The target is a lyase from Nitrosopumilaceae: MNGFLFLISLLVLSTGIAYAQPLDQIHSQITSNDDISAVIQLDWNYDELVKKYEIGCVSCIPNTSYFSTETSFNLKNVTAFPNSSYAMLYIIAYDSNDEIIDAKQILVDIKS

The starting binder is a nanobody, numbered sequentially along its chain: EVQLVESGGGLVQAGGSLRLSCVASGIISDLYLMAWYRQPPGNERDWVATIFLGETYYADSVKGRFTVSRDNAKNTLYLQMNSLEPEDTATYYCWDHRYIIWGQGTLVTVSS

Folding the sequences together gives this model.
């Protein structure tokens, strides 16, 4: 099984054709913001190779992370970095072997 | 149990360079999201730079002067700081998303 996936990946790289990755299209929307913290709705596309997602906030104090099998997540209590208008979030996609198959960082302006 | 130990701080003249190290010790799995923060005297902790799956991101105030890099074989995160300014004076902290811990930091003092 892993050898089959490896061959597919090599063919994509050798031809220069990029496969759609599980997290290529993430939509983020601020649904609440009180100048202290925000609620951010995250949505992305289904991918059959993904077993679970990890969603977290790097800028938050304390830092947070969550696991989900859904393709959307309502992330609460999001705060920006100190002295910045930006919050930094992330999503990591894991396959059935608990290996990372995609990951994306999301910068959201929450103090504009 | 994982610990992060920062080192390489010290006193340096404006325009000088320093290289900070962050060594992760203990039983370690994939360290794919790590960051540098700094806390200037009397101020809150600021984000400096992030490395995520080999991609690097920088705060505007350090872009072009600082470079984050990683040696996976040594479980070590580096921050190369060039063209240092007095405003870079701070205690620098390493952070890792998976273990969500902070070290004691390493003090950088930039004199004019």
């Amino acid at each position: 099984m892993n050898g089959f996936l490896f061959l597919i990946s090599l063919l994509v790289l050798s031809t220069g054709i990029a496969y759609a990755q599980p997290l290529d299209q993430i939509h983020s929307q601020i649904t609440s913001n009180d100048d202290i913290s925000a609620v951010i709705q995250l949505d992305w596309n289904y991918d059959e190779l993904v077993k679970k997602y990890e969603i977290g906030c790097v800028s938050c104090i304390p830092n947070t992370s969550y696991f989900s099998t859904e393709t959307s997540f309502n992330l609460k209590n999001v705060t920006a970095f100190p002295n910045s208008s930006y919050a930094m979030l992330y999503i990591i996609a894991y396959d059935s072997n608990d290996e990372i198959i995609d990951a994306k960082q999301i910068l959201v302006d929450i103090k504009s | 149990e994982v610990q992060l130990v920062e080192s390489g701080g010290g006193l340096v003249q404006a325009g000088g360079s320093l290289r900070l190290s962050c060594v992760a010790s203990g039983i370690i799995s994939d360290l794919y999201l790590m960051a540098w923060y700094r806390q200037p005297p009397g101020n809150e902790r600021d984000w400096v730079a992030t490395i995520f799956l080999g991609e690097t991101y920088y705060a505007d105030s350090v872009k072009g002067r600082f470079t984050v890099s990683r040696d996976n074989a040594k479980n070590t995160l580096y921050l190369q700081m060039n063209s240092l300014e007095p405003e870079d004076t701070a205690t620098y902290y390493c952070w890792d998303h998976r273990y969500i811990i902070w070290g004691q930091g390493t003090l950088v003092t930039v004199s004019s």

All structures and binding effects described here are computed predictions, and none has been measured.

What does Y32Q, in the binder's CDR1, do to the starting design? The variant is predicted to bind worse. Y32 hydrogen-bonds to the target's E54 and rests against its I92 and I100, whereas the glutamine variant cannot be placed reliably. Glutamine can form hydrogen bonds too, so the missing aromatic ring may be what matters.

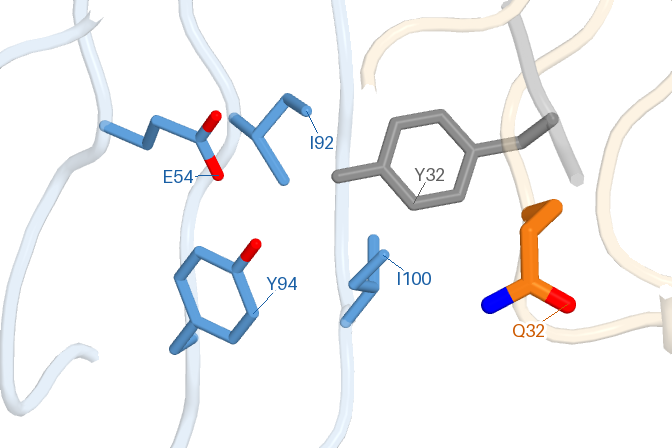
Y32Q is shown with the old side chain in gray, the new one in orange, and target residues E54, I92, Y94 and I100 in blue. Here and below, any dashes link polar atoms that lie close in one sampled model; the text counts only contacts that most of the models share.

How does the neighboring replacement L33M fare? It is expected to give a weaker binder. L33 lies against the target's V58 and Y90, and with methionine the binding arrangement becomes uncertain. Both side chains are hydrophobic, which suggests that leucine's shape counts as well.

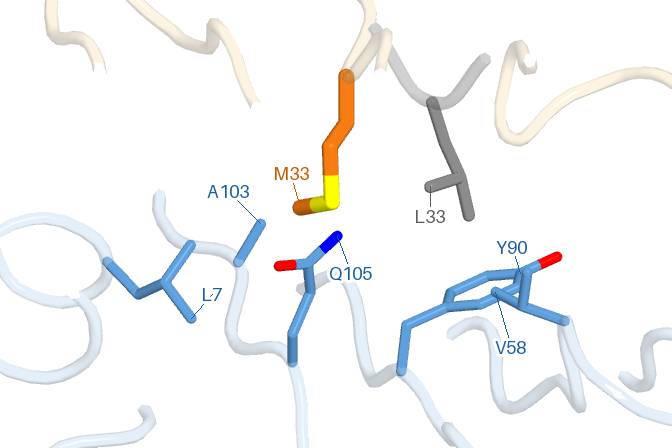
L33M is shown with target residues including V58 and Y90.

What happens with L53Y, in CDR2? This replacement is predicted to be deleterious. L53 only grazes the target's I100 and A103, yet the tyrosine variant has no dependable placement. The larger ring may be hard to accommodate, though such light contacts explain little.

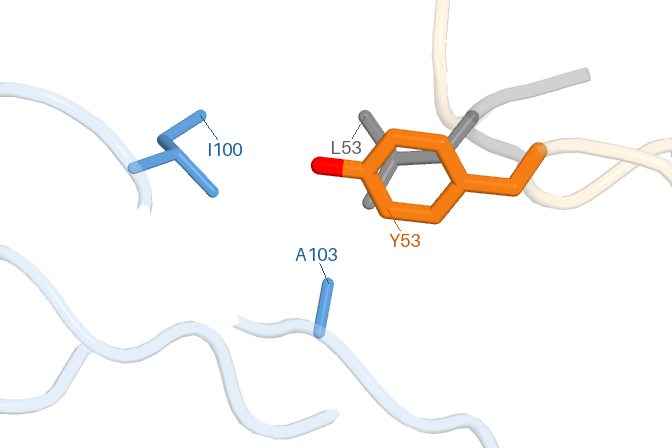
L53Y is shown with target residues I100 and A103.

What about Y32M/F52K, which alters both CDR1 and CDR2? The variant is expected to be a much weaker binder, and its position on the target is unresolved. It gives up the tyrosine that bonds to the target's E54 and puts a charge where F52 covered the target's I92, A103 and K104. Either could be costly, and their effects cannot be separated.

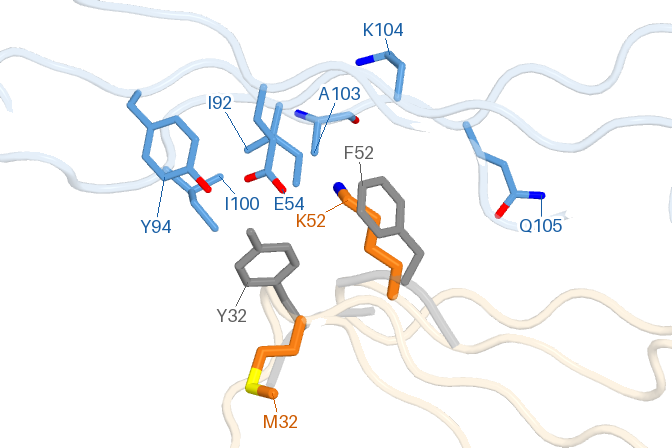
Y32M/F52K, laid onto the earlier design's pose, is shown with target residues including E54, I92, A103 and K104.

How does F52L/I100K, in the binder's CDR2 and CDR3, compare with the start? It is predicted to bind far better and becomes the running best. L52 keeps the phenylalanine's contacts with the target's I92, A103 and K104 and also reaches Q105. The binder's T50 and E55 gain hydrogen bonds to Q105, with E55 using its backbone and also bonding to the target's. The binder's I100 only brushed the target's N63, and K100 stays peripheral near N63, T64 and S65. The smaller leucine may let CDR2 settle against the target's strand, but neither replacement can be credited alone.

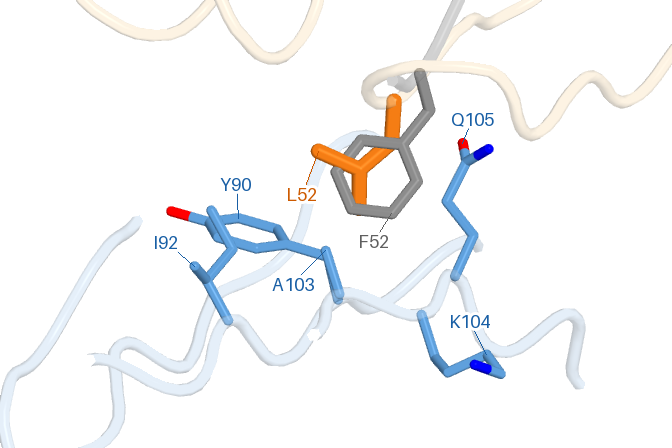
F52L is shown with target residues Y90, I92, A103, K104 and Q105.

With F52L/I100K carried forward, what does Y57D in CDR2 do? The variant is predicted to bind worse. Y57 spans the target's M88, Q105 and L107, while aspartate reaches only M88. Elsewhere, the binder's L53 gains contact with the target's A103, and its W95 loses a hydrogen bond to N63. A short, negatively charged side chain seems poorly suited to this largely nonpolar patch.

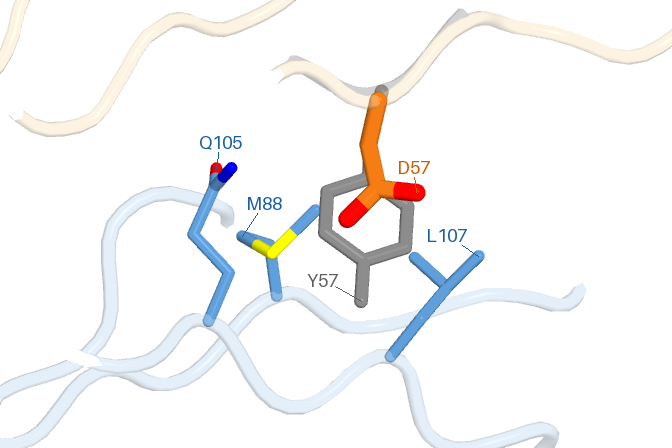
Y57D is shown with target residues M88, Q105 and L107.

What is the effect of L33V in CDR1? It is predicted to be strongly deleterious. Valine still meets the target's V58 and Y90, as leucine does, and the binder's L53 gains contact with A103. The contacts therefore do not explain the drop, although the shorter side chain may fill the space less well.

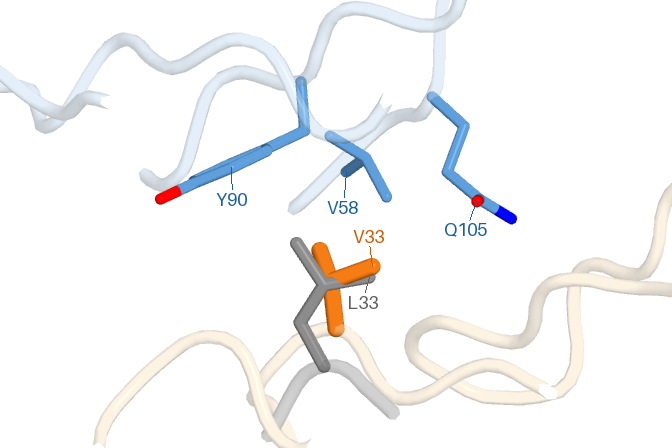
L33V is shown with target residues V58, Y90 and Q105.

How does L52F/H97L, in CDR2 and CDR3, turn out? A much weaker binder is expected. H97 hydrogen-bonds to the target's Y90 and the backbone of T64, whereas leucine only leans on V58 and Y90. The restored F52 touches the target's Y90 instead of I92. The binder shifts, pulling its L33 away from V58 and Y90, although its K100 gains a hydrogen bond to Y90. Either replacement could contribute to the loss.

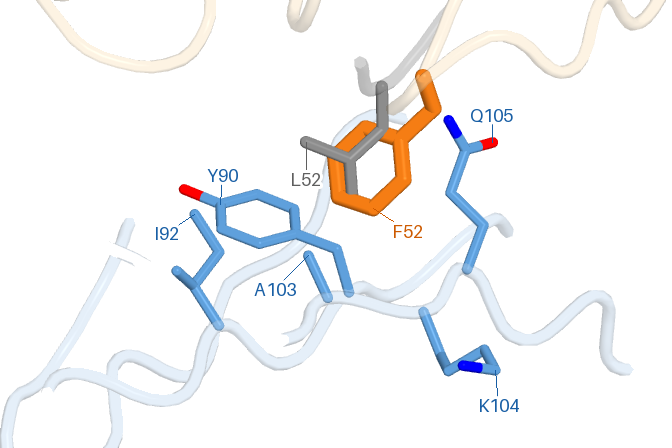
L52F is shown with target residues Y90, I92, A103, K104 and Q105.

What follows from T56Q in CDR2? The variant is predicted to bind far worse. T56 makes only glancing contact with the target's Q105, and glutamine finds no lasting partner. The binder's W95 loses its hydrogen bond to N63 while L53 gains contact with A103, but these changes hardly account for so large an effect. Threonine may help shape the loop.

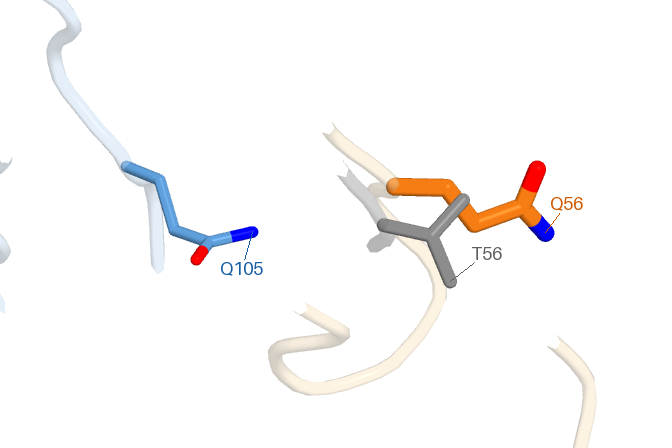
T56Q is shown with target residue Q105.

What does H97F do in CDR3? It is predicted to be deleterious. Phenylalanine sits against the target's V58 and Y90 but cannot make histidine's hydrogen bonds to Y90 and the T64 backbone. The binder's E55 and W95 also lose bonds, to the Q105 backbone and N63 respectively, while its L53 gains contacts. Nonpolar contact appears to be a poor substitute for hydrogen bonding at position 97.

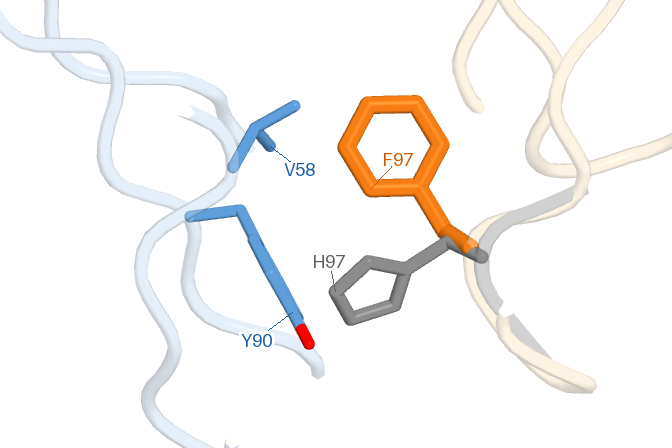
H97F, with the old binder laid onto the new pose, is shown with target residues V58 and Y90.

How does Y32N in CDR1 compare with the running best? It is expected to be a weaker binder. In the running best, Y32 rests on the target's I100, but asparagine holds no stable contact. The binder shifts and gains some contacts elsewhere, while its L33 leaves the target's V58 and Y90 and its D46 loses a hydrogen bond to N83. As with glutamine, losing the ring is a plausible cause.

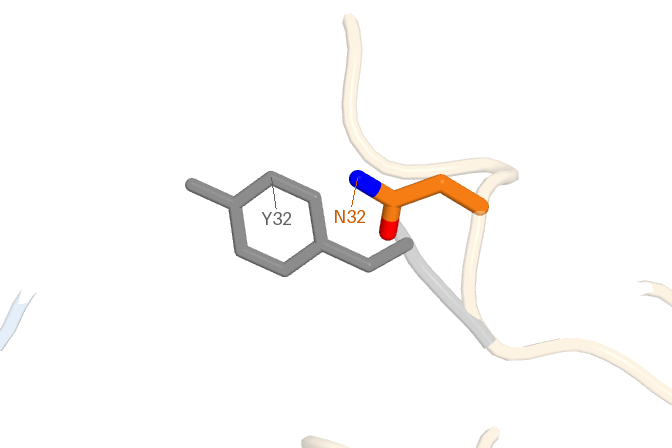
Y32N is shown with the old binder laid onto the new pose and no target residue near enough to draw.

And L33A, also in CDR1? Far worse binding is predicted, with no trustworthy placement on the target. Alanine removes most of the side chain that meets the target's V58 and Y90. Together with methionine and valine, this suggests that the site needs both leucine's size and its shape.

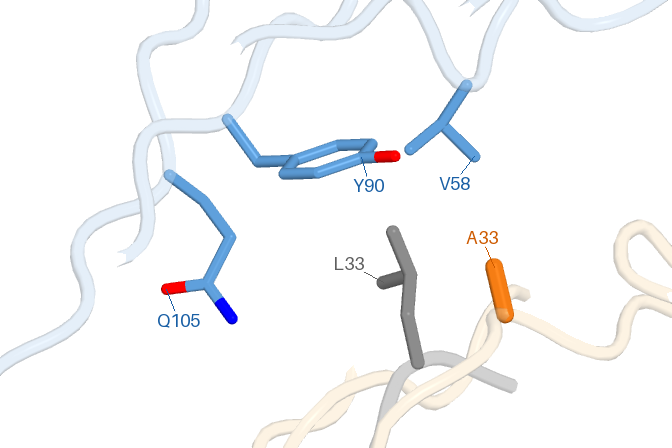
L33A is shown with target residues V58, Y90 and Q105.

What is the result of L52N in CDR2? The replacement is predicted to be highly deleterious. L52 nestles against the target's I92, A103, K104 and Q105, while the asparagine variant has no well-defined binding mode. The two side chains are similar in size, so placing a polar amide on this hydrophobic spot is the likely problem.

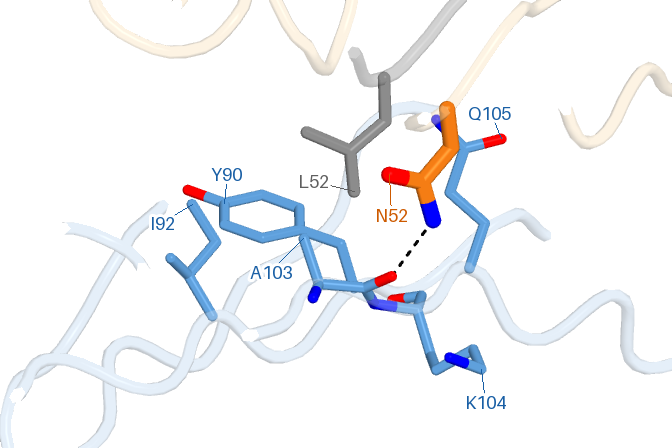
L52N is shown with target residues Y90, I92, A103, K104 and Q105.

Where does Y57K, in CDR2, leave the design? The variant is expected to be a stronger binder and becomes the running best. Lysine keeps tyrosine's contacts with the target's M88 and Q105 but not L107. The binder's L53 gains A103, and its W95 parts from N63. Lysine's long carbon chain can reach where aspartate could not, and its charge may suit this acidic target, but no salt bridge appears and the contacts do not explain its edge over tyrosine.

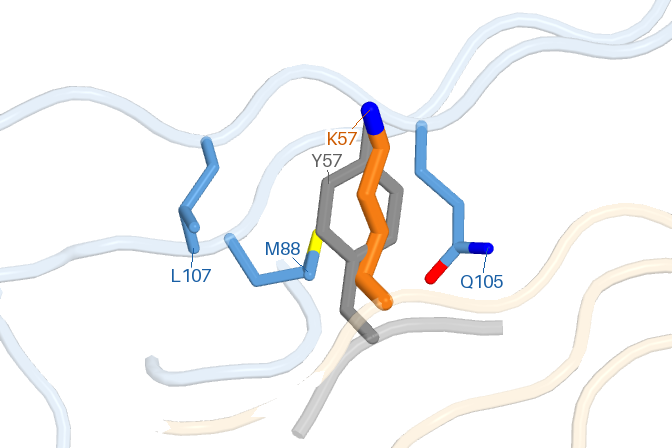
Y57K is shown with target residues M88, Q105 and L107.

On top of Y57K, what does H97N do in CDR3? It is predicted to be beneficial, so it joins the running best. Histidine touches the target's N63 and Y90 but here hydrogen-bonds only to Y90, whereas asparagine bonds to both. The binder's Y32 and L53 gain contact with the target's E54 and D102 respectively, while L52 loses K104. A compact amide seems to match these polar partners well.

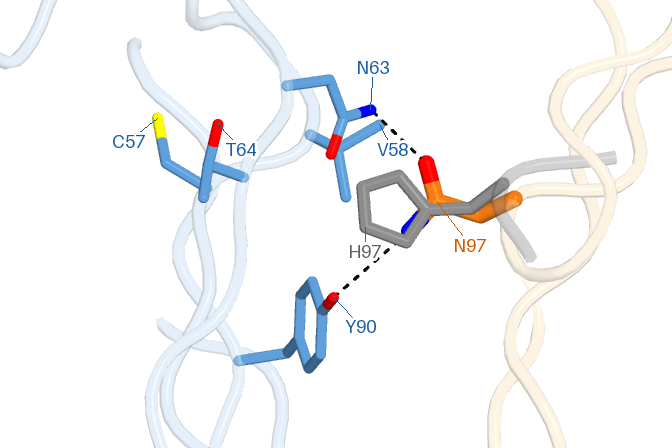
H97N is shown with target residues including N63, T64 and Y90.

What comes of T50Q/L52I, both in CDR2? The variant is predicted to bind much worse and cannot be positioned with confidence. T50 hydrogen-bonds to the target's Q105, and L52 lies against I92, A103 and Q105. The longer glutamine or the differently branched isoleucine could disturb this fit, but the pair does not reveal which.

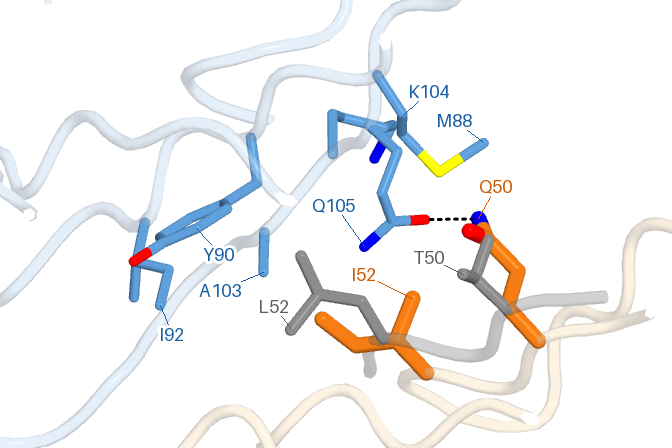
T50Q/L52I is shown with target residues including I92, A103 and Q105.

The best design overall carries F52L/Y57K/H97N/I100K. It has a confidently modelled interface and is predicted to bind far better than the start: EVQLVESGGGLVQAGGSLRLSCVASGIISDLYLMAWYRQPPGNERDWVATILLGETKYADSVKGRFTVSRDNAKNTLYLQMNSLEPEDTATYYCWDNRYKIWGQGTLVTVSS

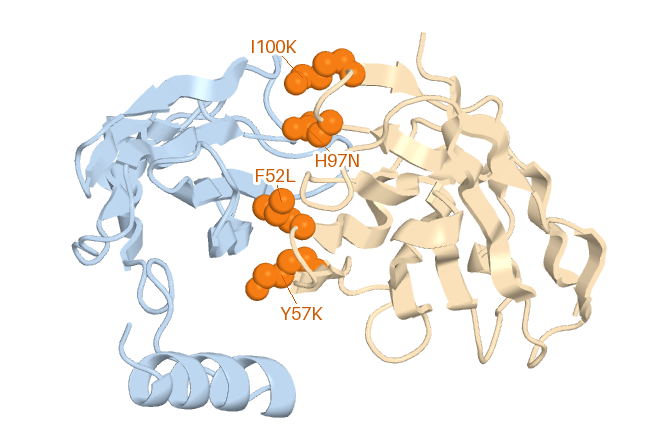
The final complex is shown with the target in pale blue, the binder in pale orange, and the side chains that differ from the start as orange spheres.

What, then, does this target want from a binder? The predictions favor closely fitting nonpolar side chains on its strands, with hydrogen bonds around them. In CDR1, they favor Y32, which in the final design bonds to the target's E54 and Y90 and touches I92, and L33 against V58 and Y90. In CDR2, they favor L52 over the target's I92 and A103, a long side chain such as K57 across M88 and Q105, and keeping L53 and T56. The binder's T50 and E55 supply hydrogen bonds to Q105.

In CDR3, the predictions favor a small polar residue, N97, bonded to the target's N63 and Y90. The binder's K100 also touches N63, though its own contribution is unknown. The framework takes part too, with W47 against the target's F81, M88 and L107 and D46 bonded to N83, but neither is tested by replacement.

The predictions argue against removing the binder's ring at 32, resizing leucine at 33, and placing a polar residue at 52, tyrosine at 53, glutamine at 56, aspartate at 57 or a hydrophobic residue at 97. Even positions with only faint contacts can be sensitive to change.